Engineer: The target is the Panacea domain-containing, SocA-like antitoxin protein of a Thermoprotei archaeon: MGRYREVAALLRFLQLEPESDDLRSRLIVQKVVYIAQSCFGIDLGYKFKWYSRGPYSRALGREFGKVVKSLKEGLEVTEVAPSVVHLQDFLRELWRVAGRVDKSEALEIAASLIMLCRDIYPPVKDPVSELMRRKSFLKRDVVESIWGVVKRFGCCSQEGAC

The starting binder is a nanobody: QVQLVESGGGLVQAGGSLRLSCAVSGRISSRSAIGWFRQAPGKEREFVATIRVSSDSTLYADSVKGRFTISRDTAKNMVFLQMNSLKIEDTALYYCAVEGGPANPLLRATGGFKYWGQGTQVTVSS

Co-folded model of the target and the binder:
């Protein structure tokens, strides 16, 4: 059972609120939540698997309507945990290196690279090449630029680093 | 179980400098941040600075930007807060804290910080 009210708060703070119930909006929500959980330890309670468009949680998909409802019910976000601000910094860098690539596509690439380096067994040694193999239509220079951000934020680091 | 021990607090004149240390024992997630917080008498605990374990990315409260620096020594399992240009309003009990566990409340400045030290007192005199 996920924490869809906290998903709504996260989206409002990051200025990524869905404007409509369409594929683009659903993909943004899916990828942001995956990145928040996987790289930044923001525990929202959703389990992700690899699907045709990268990491996806069926439970979160079923709760999309509840997320939208929470946003409409006067949700106030006055302060956030520092990990949410770190995620915001990640997204700013992501937008910068992705250039004119749509935010939903940039997020899909970032989330896919993170899943390949963290959550796929056996662990993928070269996530860029593996992603290009699975989605040959992507531009390699864009994927490599996003991979740089993923690495700079330590999203592939293993547990027990201390 | 994560244990945190702060040191380096004391009395210092305004404009002076002080370096706080935090010894971290136990295992922490690569997705976690380590932070410094402070609490003056009669006030709520407030965020000062964080550093991410996996990337050394940092954040600072607006009130300390440019004056305070958070850093890590991963070989010694230490986190530091270098405090320069100290002001009387920096007087507080300073806590080291580590994020942990699945309870990560998004709507609080201390959200997600589960493990805390006992604090070290910093007193800035005129």
């Amino acid at each position: 059972m996920g924490r869809y009210r906290e998903v709504a708060a996260l989206l409002r703070f990051l200025q990524l609120e869905p404007e409509s119930d369409d594929l683009r909006s659903r993909l943004i929500v899916q990828k942001v939540v995956y990145i928040a959980q996987s790289c930044f330890g923001i525990d929202l309670g959703y389990k992700f698997k690899w699907y045709s468009r990268g990491p996806y949680s069926r439970a979160l998909g079923r709760e999309f309507g509840k997320v939208v409802k929470s946003l409409k019910e006067g949700l106030e976000v006055t302060e956030v945990a520092p990990s949410v601000v770190h995620l915001q910094d990640f997204l700013r860098e992501l937008w910068r290196v992705a250039g004119r690539v749509d935010k939903s596509e940039a997020l899909e690439i970032a989330a896919s690279l993170i899943m390949l380096c963290r959550d796929i067994y056996p662990p993928v040694k070269d996530p860029v090449s593996e992603l290009m193999r699975r989605k040959s239509f992507l531009k390699r220079d864009v994927v490599e630029s996003i991979w740089g951000v993923v690495k700079r934020f330590g999203c592939c680091s293993q547990e027990g680093a201390c | 179980q994560v244990q945190l021990v702060e040191s380096g607090g004391g009395l210092v004149q305004a404009g002076g400098s002080l370096r706080l240390s935090c010894a971290v024992s136990g295992r922490i997630s690569s997705r976690s941040a380590i932070g410094w917080f402070r609490q003056a008498p009669g006030k709520e605990r407030e965020f000062v600075a964080t550093i991410r374990v996996s990337s050394d990315s940092t954040l600072y409260a607006d009130s300390v930007k440019g004056r305070f620096t958070i850093s890590r020594d991963t070989a010694k399992n230490m986190v530091f807060l270098q405090m320069n240009s100290l002001k009387i309003e920096d007087t507080a009990l300073y806590y080291c804290a580590v994020e942990g566990g699945p309870a990560n409340p998004l709507l609080r400045a201390t959200g997600g910080f589960k493990y805390w030290g006992q604090g070290t007192q910093v007193t800035v005199s005129s």

Where does it sit?

Analyst: Numbering runs sequentially along each chain, without an antibody scheme. The binder's framework and CDR2 cover target Pro82 and His86, and CDR2 also reaches Phe40 and Phe153. CDR1 meets the stretch from Gln37 to Gly41 and the tail around Ser157, while CDR3 lies near Glu6, Asp43 and Glu79 to Val84. Every structure and outcome here is computed, and none is confirmed by experiment.

Engineer: Would ordering Pro102 to Phe with Phe113 to Gly give me a better binder?

Analyst: No, a worse one is predicted. Binder Pro102 rests against target Asp43, and Phe113 against target Pro82. The candidate has no dependable pose. Losing the ring beside Pro82 could hurt, as could bulk at 102, but the replacements aren't separated.

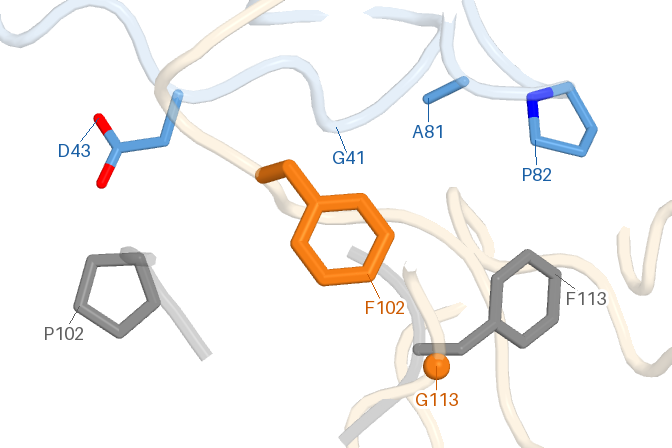
Pro102 to Phe and Phe113 to Gly, laid onto the earlier pose near target Asp43 and Pro82, with old side chains gray, new ones orange and target residues blue. In every panel, a dashed line is a polar contact in that particular model; the text counts only contacts that most of the models share.

Engineer: Would you expect Ser30 to Tyr with Glu99 to Leu to help engagement?

Analyst: No, it should hinder it badly. Binder Ser30 hydrogen-bonds to the backbone of target Ser157 and Gln158, and Glu99 to target Ser83. The candidate's placement is uncertain, but leucine's side chain cannot hydrogen-bond, and tyrosine may overfill serine's space.

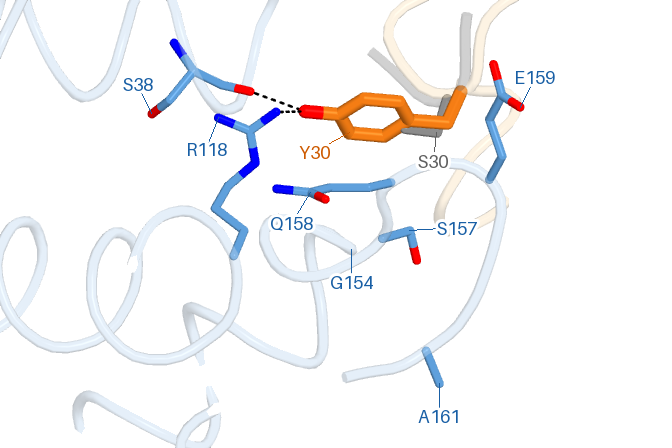
Ser30 to Tyr, with target Arg118, Ser157 and Gln158.

Engineer: Can Ser29 to Tyr, Leu59 to Gln and Ala103 to Tyr together out-bind the starting design?

Analyst: No, they are predicted to fall far short. Binder Ser29 only grazes target Glu159, and Ala103 grazes Arg3 and Asp43, whereas Leu59 nestles against Pro82, Val85 and His86. No reliable pose emerges. Polar glutamine on that largely nonpolar patch is one suspect, alongside the bulky tyrosines.

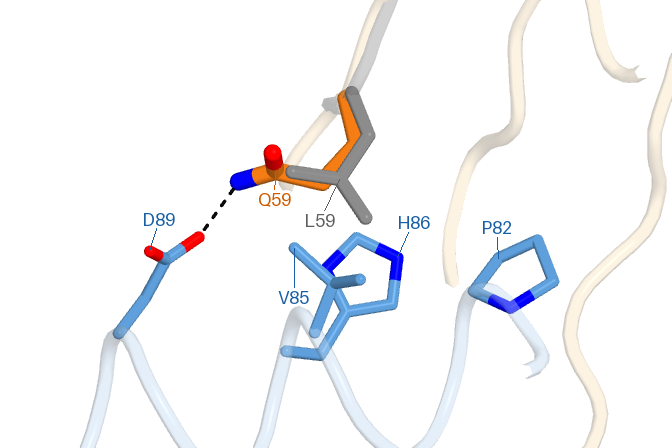
Leu59 to Gln, with target Pro82, Val85 and His86.

Engineer: Would Pro102 to Val with Ala109 to Pro be a better binder to order?

Analyst: Yes, the prediction is better, and it becomes the current lead. Binder 102 goes from leaning on target Asp43 to making backbone hydrogen bonds with Gly41 and Asp43. Valine has the amide hydrogen that proline lacks, which may permit this pairing. Pro109 trades alanine's backbone hydrogen bond to target Glu79 for packing against it. The credit belongs to the pair.

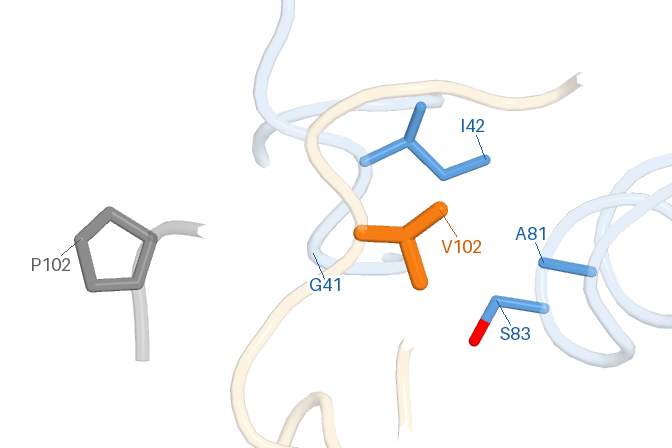
Pro102 to Val, with the old binder laid onto the new pose near target Gly41, Ile42 and Ala81.

Engineer: Should Ser30 to Glu with Pro109 to Trp help it engage?

Analyst: No, expect a severe setback. In the current lead, Ser30 bonds to the target backbone at Ser157 and Gln158, and Pro109 lies against target Glu79. The candidate cannot be placed confidently. Both replacements add bulk, and glutamate lacks serine's hydroxyl donor, so either could be responsible.

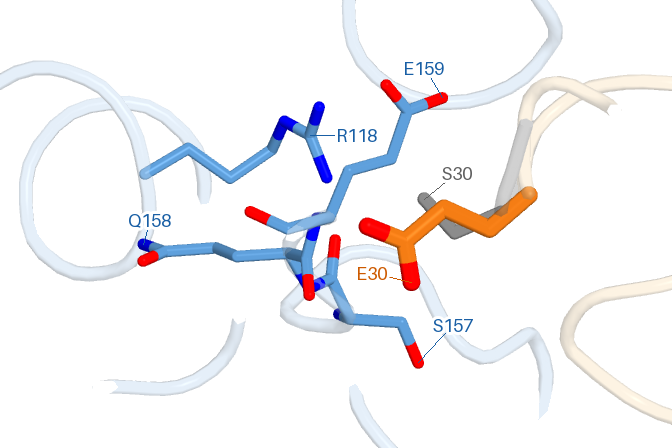
Ser30 to Glu, with target Arg118, Ser157, Gln158 and Glu159.

Engineer: Can Leu59 to Ser out-bind the current lead?

Analyst: No, it falls far short in the prediction. Leucine's contact with target Pro82, Val85 and His86 gives way to an unresolved pose. This replacement stands alone, so I infer that the patch needs hydrophobic cover, which also fits the glutamine result.

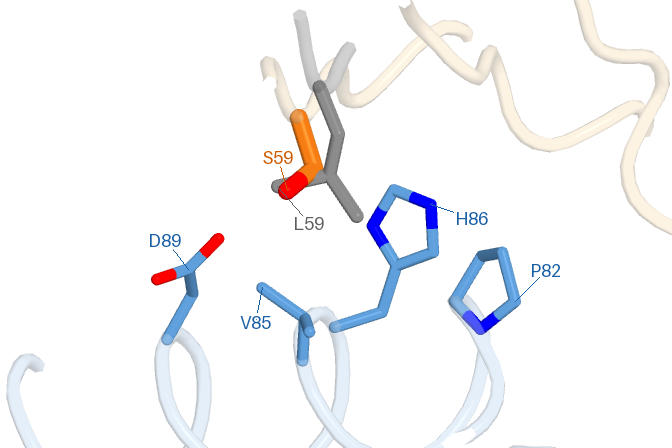
Leu59 to Ser, with target Pro82, Val85, His86 and Asp89.

Engineer: Would ordering Arg31 to Lys with Ser57 to Ile get me a better binder?

Analyst: Yes, a better one is predicted, and both carry forward. Lys31 keeps arginine's hydrogen bond to the target's Gln37 backbone and its packing against Ser38, Cys39 and Gly41. It loses a salt bridge to Glu159 and stops pressing on Arg118, though that like charge remains close. Where binder Ser57 skims target His86 and Phe153, isoleucine settles against Arg152 and Phe153, plausibly adding hydrophobic burial.

Elsewhere, binder Ser30 gains a hydrogen bond to Arg118, binder Asn77 meets Cys162, and Leu59 leaves His86. Neither replacement is isolated.

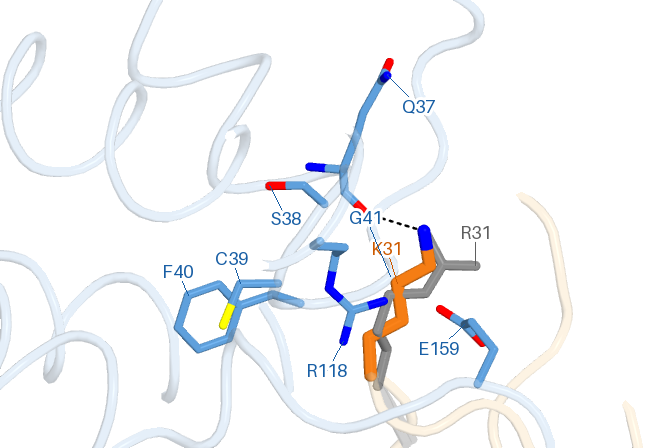
Arg31 to Lys, with target Gln37 to Gly41, Arg118 and Glu159.

Engineer: Would you expect help from Ser54 to Gly, Ser55 to Val and Ala103 to Thr?

Analyst: No, they should hinder engagement greatly. Binder Ser54 hydrogen-bonds to the target's Gly154 backbone, Ser55 touches Phe153, and Ala103 bonds through its backbone to Arg3. The new pose is unreliable. Glycine removes a hydroxyl and valine may crowd Phe153, but the cause stays open.

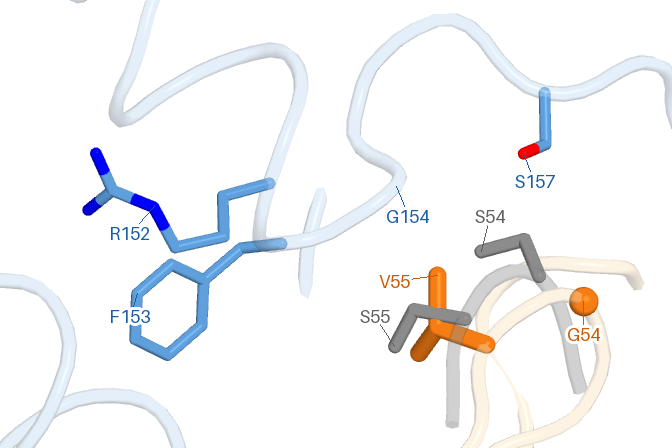
Ser55 to Val and Ser54 to Gly, with target Arg152, Phe153 and Gly154.

Engineer: Can Glu99 to Tyr with Pro109 to Asn beat the current lead?

Analyst: No, it is predicted to trail by a wide margin, without a trustworthy pose. It replaces both the carboxylate bonded to target Ser83 and the ring against target Glu79. Glu99 has now featured in two heavy losses, though always with another replacement.

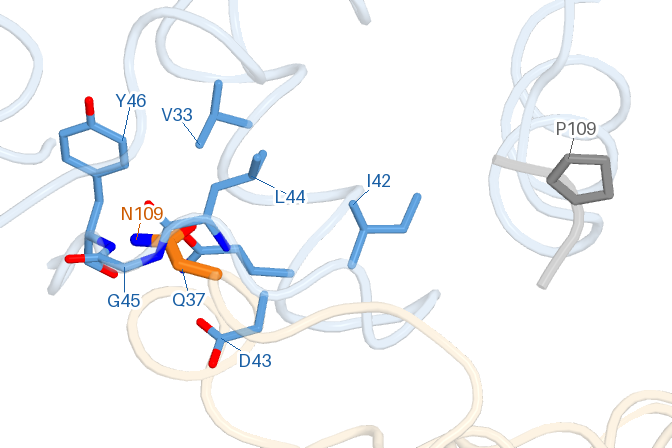
Pro109 to Asn, laid onto the earlier pose, with target Gln37, Ile42, Asp43 and Tyr46.

Engineer: Would ordering Ser55 to Asp alone give me a better binder?

Analyst: No, a much worse one by prediction. Binder Ser55 sits against target Phe153, and with aspartate the complex has no clear arrangement. A carboxylate is probably costly to bury against an aromatic ring.

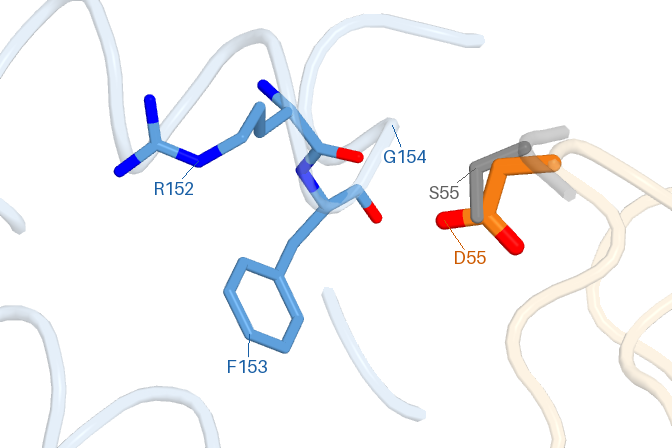
Ser55 to Asp, with target Arg152, Phe153 and Gly154.

Engineer: Would you expect Ala103 to Lys with Arg108 to Lys to aid engagement?

Analyst: Yes, it should help, and this becomes the current lead. Binder Lys103 retains the backbone hydrogen bond to target Arg3 and adds packing against it. Arg108 brushes target Glu79, Val80 and Ala81, while Lys108 brushes only Glu79. Binder Val102 gains backbone bonding to Gly41, and binder Asn77 loses Cys162. Lysine's reach and charge may suit nearby target Asp43, although the replacements aren't separated.

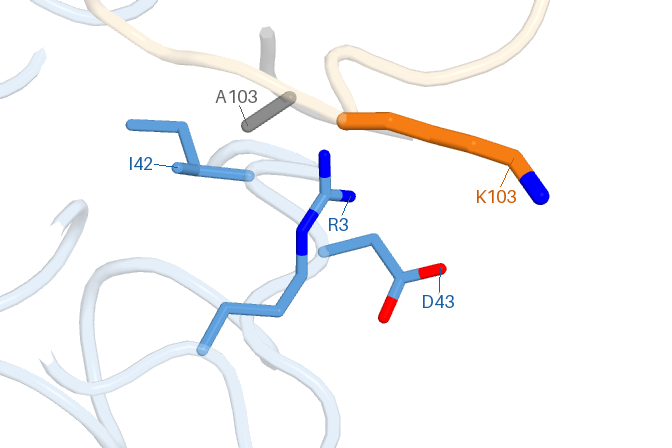
Ala103 to Lys, with target Arg3, Ile42 and Asp43.

Engineer: Can Arg52 to Lys with Ser55 to His out-bind that?

Analyst: No, the model puts it far behind and leaves its pose in doubt. Binder Arg52 hydrogen-bonds to the backbone of target Cys39 and Phe153 while lying against Phe40 and His86. Lysine lacks arginine's broad, flat head, and histidine may be too large beside Phe153.

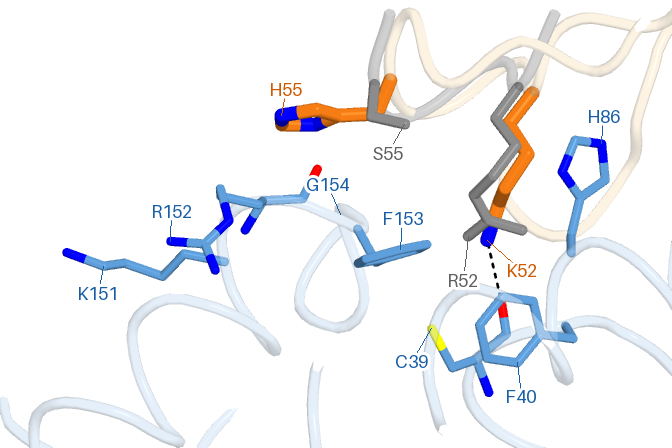
Arg52 to Lys and Ser55 to His, with target Cys39, Phe40, His86 and Phe153.

Engineer: Would I get a better binder by ordering Ser55 to Ala, Asn104 to Val and Pro105 to Val?

Analyst: Yes, a better one is predicted, and all three are kept. Binder Ala55 still touches target Phe153. Asn104 has only glancing contact with target Arg3 and Glu6, but Val104 fits against Glu6, Ala9, Leu10 and Val84, with backbone bonds to Glu6 and Ala81. Position 105 gives up proline's Glu6 packing and Ala81 backbone bond, keeping only light contacts.

The pose shifts too. Binder Leu106 moves from target Ala9 to Glu79, Ile57 exchanges Arg152 for His86, and Val102 loses its Gly41 bond. Valine filling a nonpolar patch is a plausible explanation, though no replacement is isolated.

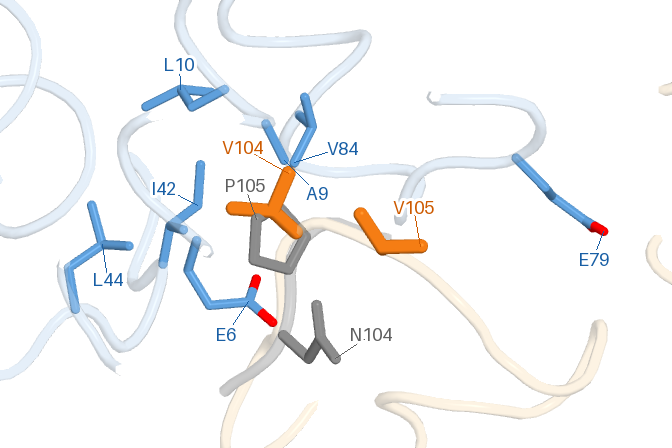
Asn104 to Val and Pro105 to Val, with target Glu6, Ala9, Leu10 and Val84.

Engineer: Should Gly112 to Ser help engagement?

Analyst: Yes, it should, and it joins the current lead. Binder Gly112 has no consistent target contact, and serine only skims Ala81 and Pro82, so direct contact explains little. Serine may steady CDR3. Binder Val102 regains its Gly41 bond and reaches Ala81, and Lys103 gains a backbone bond to Arg3. Against that, Lys103 loses a salt bridge to target Asp43, Val104 its Glu6 bond, and Ile57 its His86 contact.

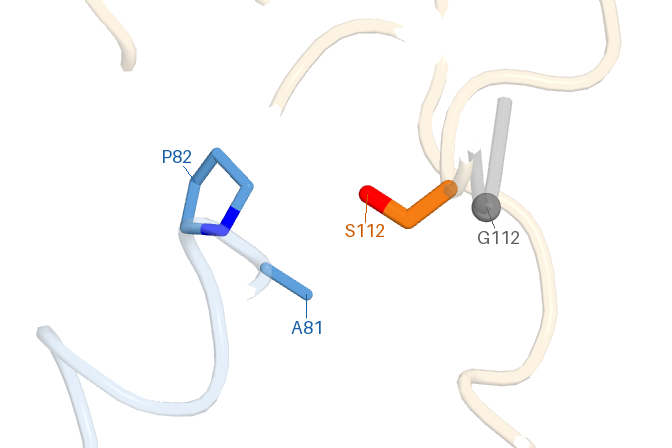
Gly112 to Ser, with target Ala81 and Pro82.

Engineer: Can Ile28 to Thr with Arg52 to Lys out-bind the current lead?

Analyst: No, it is predicted to fall well short, by a large margin. Binder 28 merely grazes the target's tail either way. Lys52 keeps the bonds to the Cys39 and Phe153 backbone and still meets Phe40, but swaps His86 packing for Cys39. Binder Ile57 picks up His86, while Phe47 loses target Pro82, Glu99 its packing on Ser83, and Lys103 its Arg3 bond. Arginine's shape may matter beyond its charge.

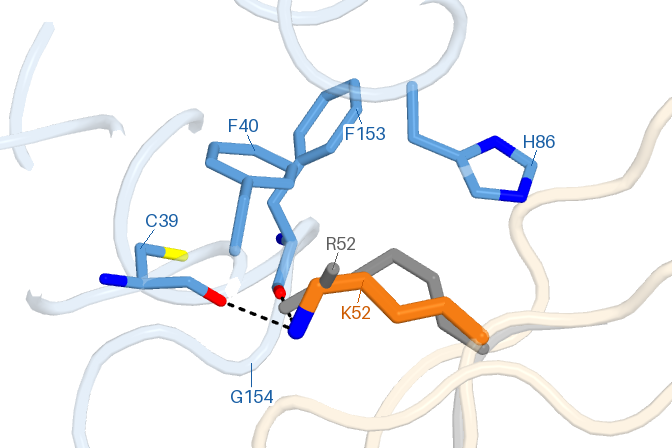
Arg52 to Lys, with target Cys39, Phe40, His86 and Phe153.

Engineer: Would ordering Ile28 to Thr with Ser112 to Ala give me a better binder?

Analyst: No, a worse one is predicted. Binder Thr28 stays peripheral, and Ala112 presses closer to target Ala81. Binder Val104 regains Glu6 and Ile57 meets His86, but Phe47 loses Pro82, and Val102 loses Gly41 and Ala81. With Thr28 common to both candidates, this smaller loss points toward Lys52 as a cause of the previous, larger one.

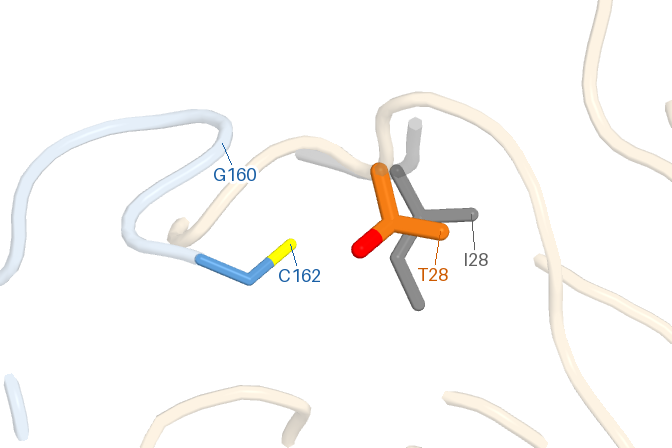
Ile28 to Thr, with target Gly160 and Cys162.

Engineer: Which design comes out best?

Analyst: The one completed by Gly112 to Ser, with a confident modelled interface and a predicted result far better than the start: QVQLVESGGGLVQAGGSLRLSCAVSGRISSKSAIGWFRQAPGKEREFVATIRVSADITLYADSVKGRFTISRDTAKNMVFLQMNSLKIEDTALYYCAVEGGVKVVLLKPTGSFKYWGQGTQVTVSS

It also carries Lys31, Ala55, Ile57, Val102, Lys103, Val104, Val105, Lys108 and Pro109. In its final model, Val105 rather than Val104 occupies the target's Ala9, Leu10 and Val84 patch, so that loop's exact register is uncertain.

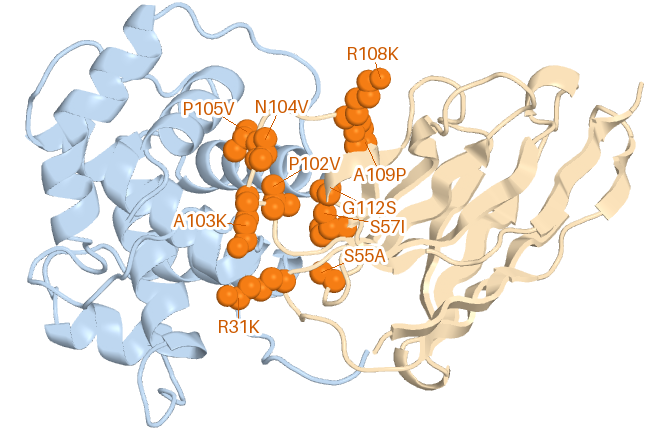
The final complex, with the target pale blue, the binder pale orange and side chains that differ from the start as orange spheres.

Engineer: So what does this target want from a binder?

Analyst: The predictions favor hydrophobic cover over target Pro82 and Val85, supplied by binder Leu59, with Phe47 and Phe113 also meeting Pro82. Around target Phe153, they favor arginine at binder 52, a small uncharged residue at 55 and isoleucine at 57. The polar anchors are binder Ser30 to Ser157 and Arg118, Lys31 to Gln37, Thr50 to His86, and Glu99 to Ser83. In CDR3, they favor valines that combine nonpolar contact with backbone pairing, along with Lys103, Pro109 and Ser112.

The clearest things to avoid are a small polar residue at 59 and an acid at 55, each shown by a lone replacement. Lysine at 52, larger residues at 30 or 55, and losing Glu99 also look unfavorable, but that evidence comes only from combined replacements.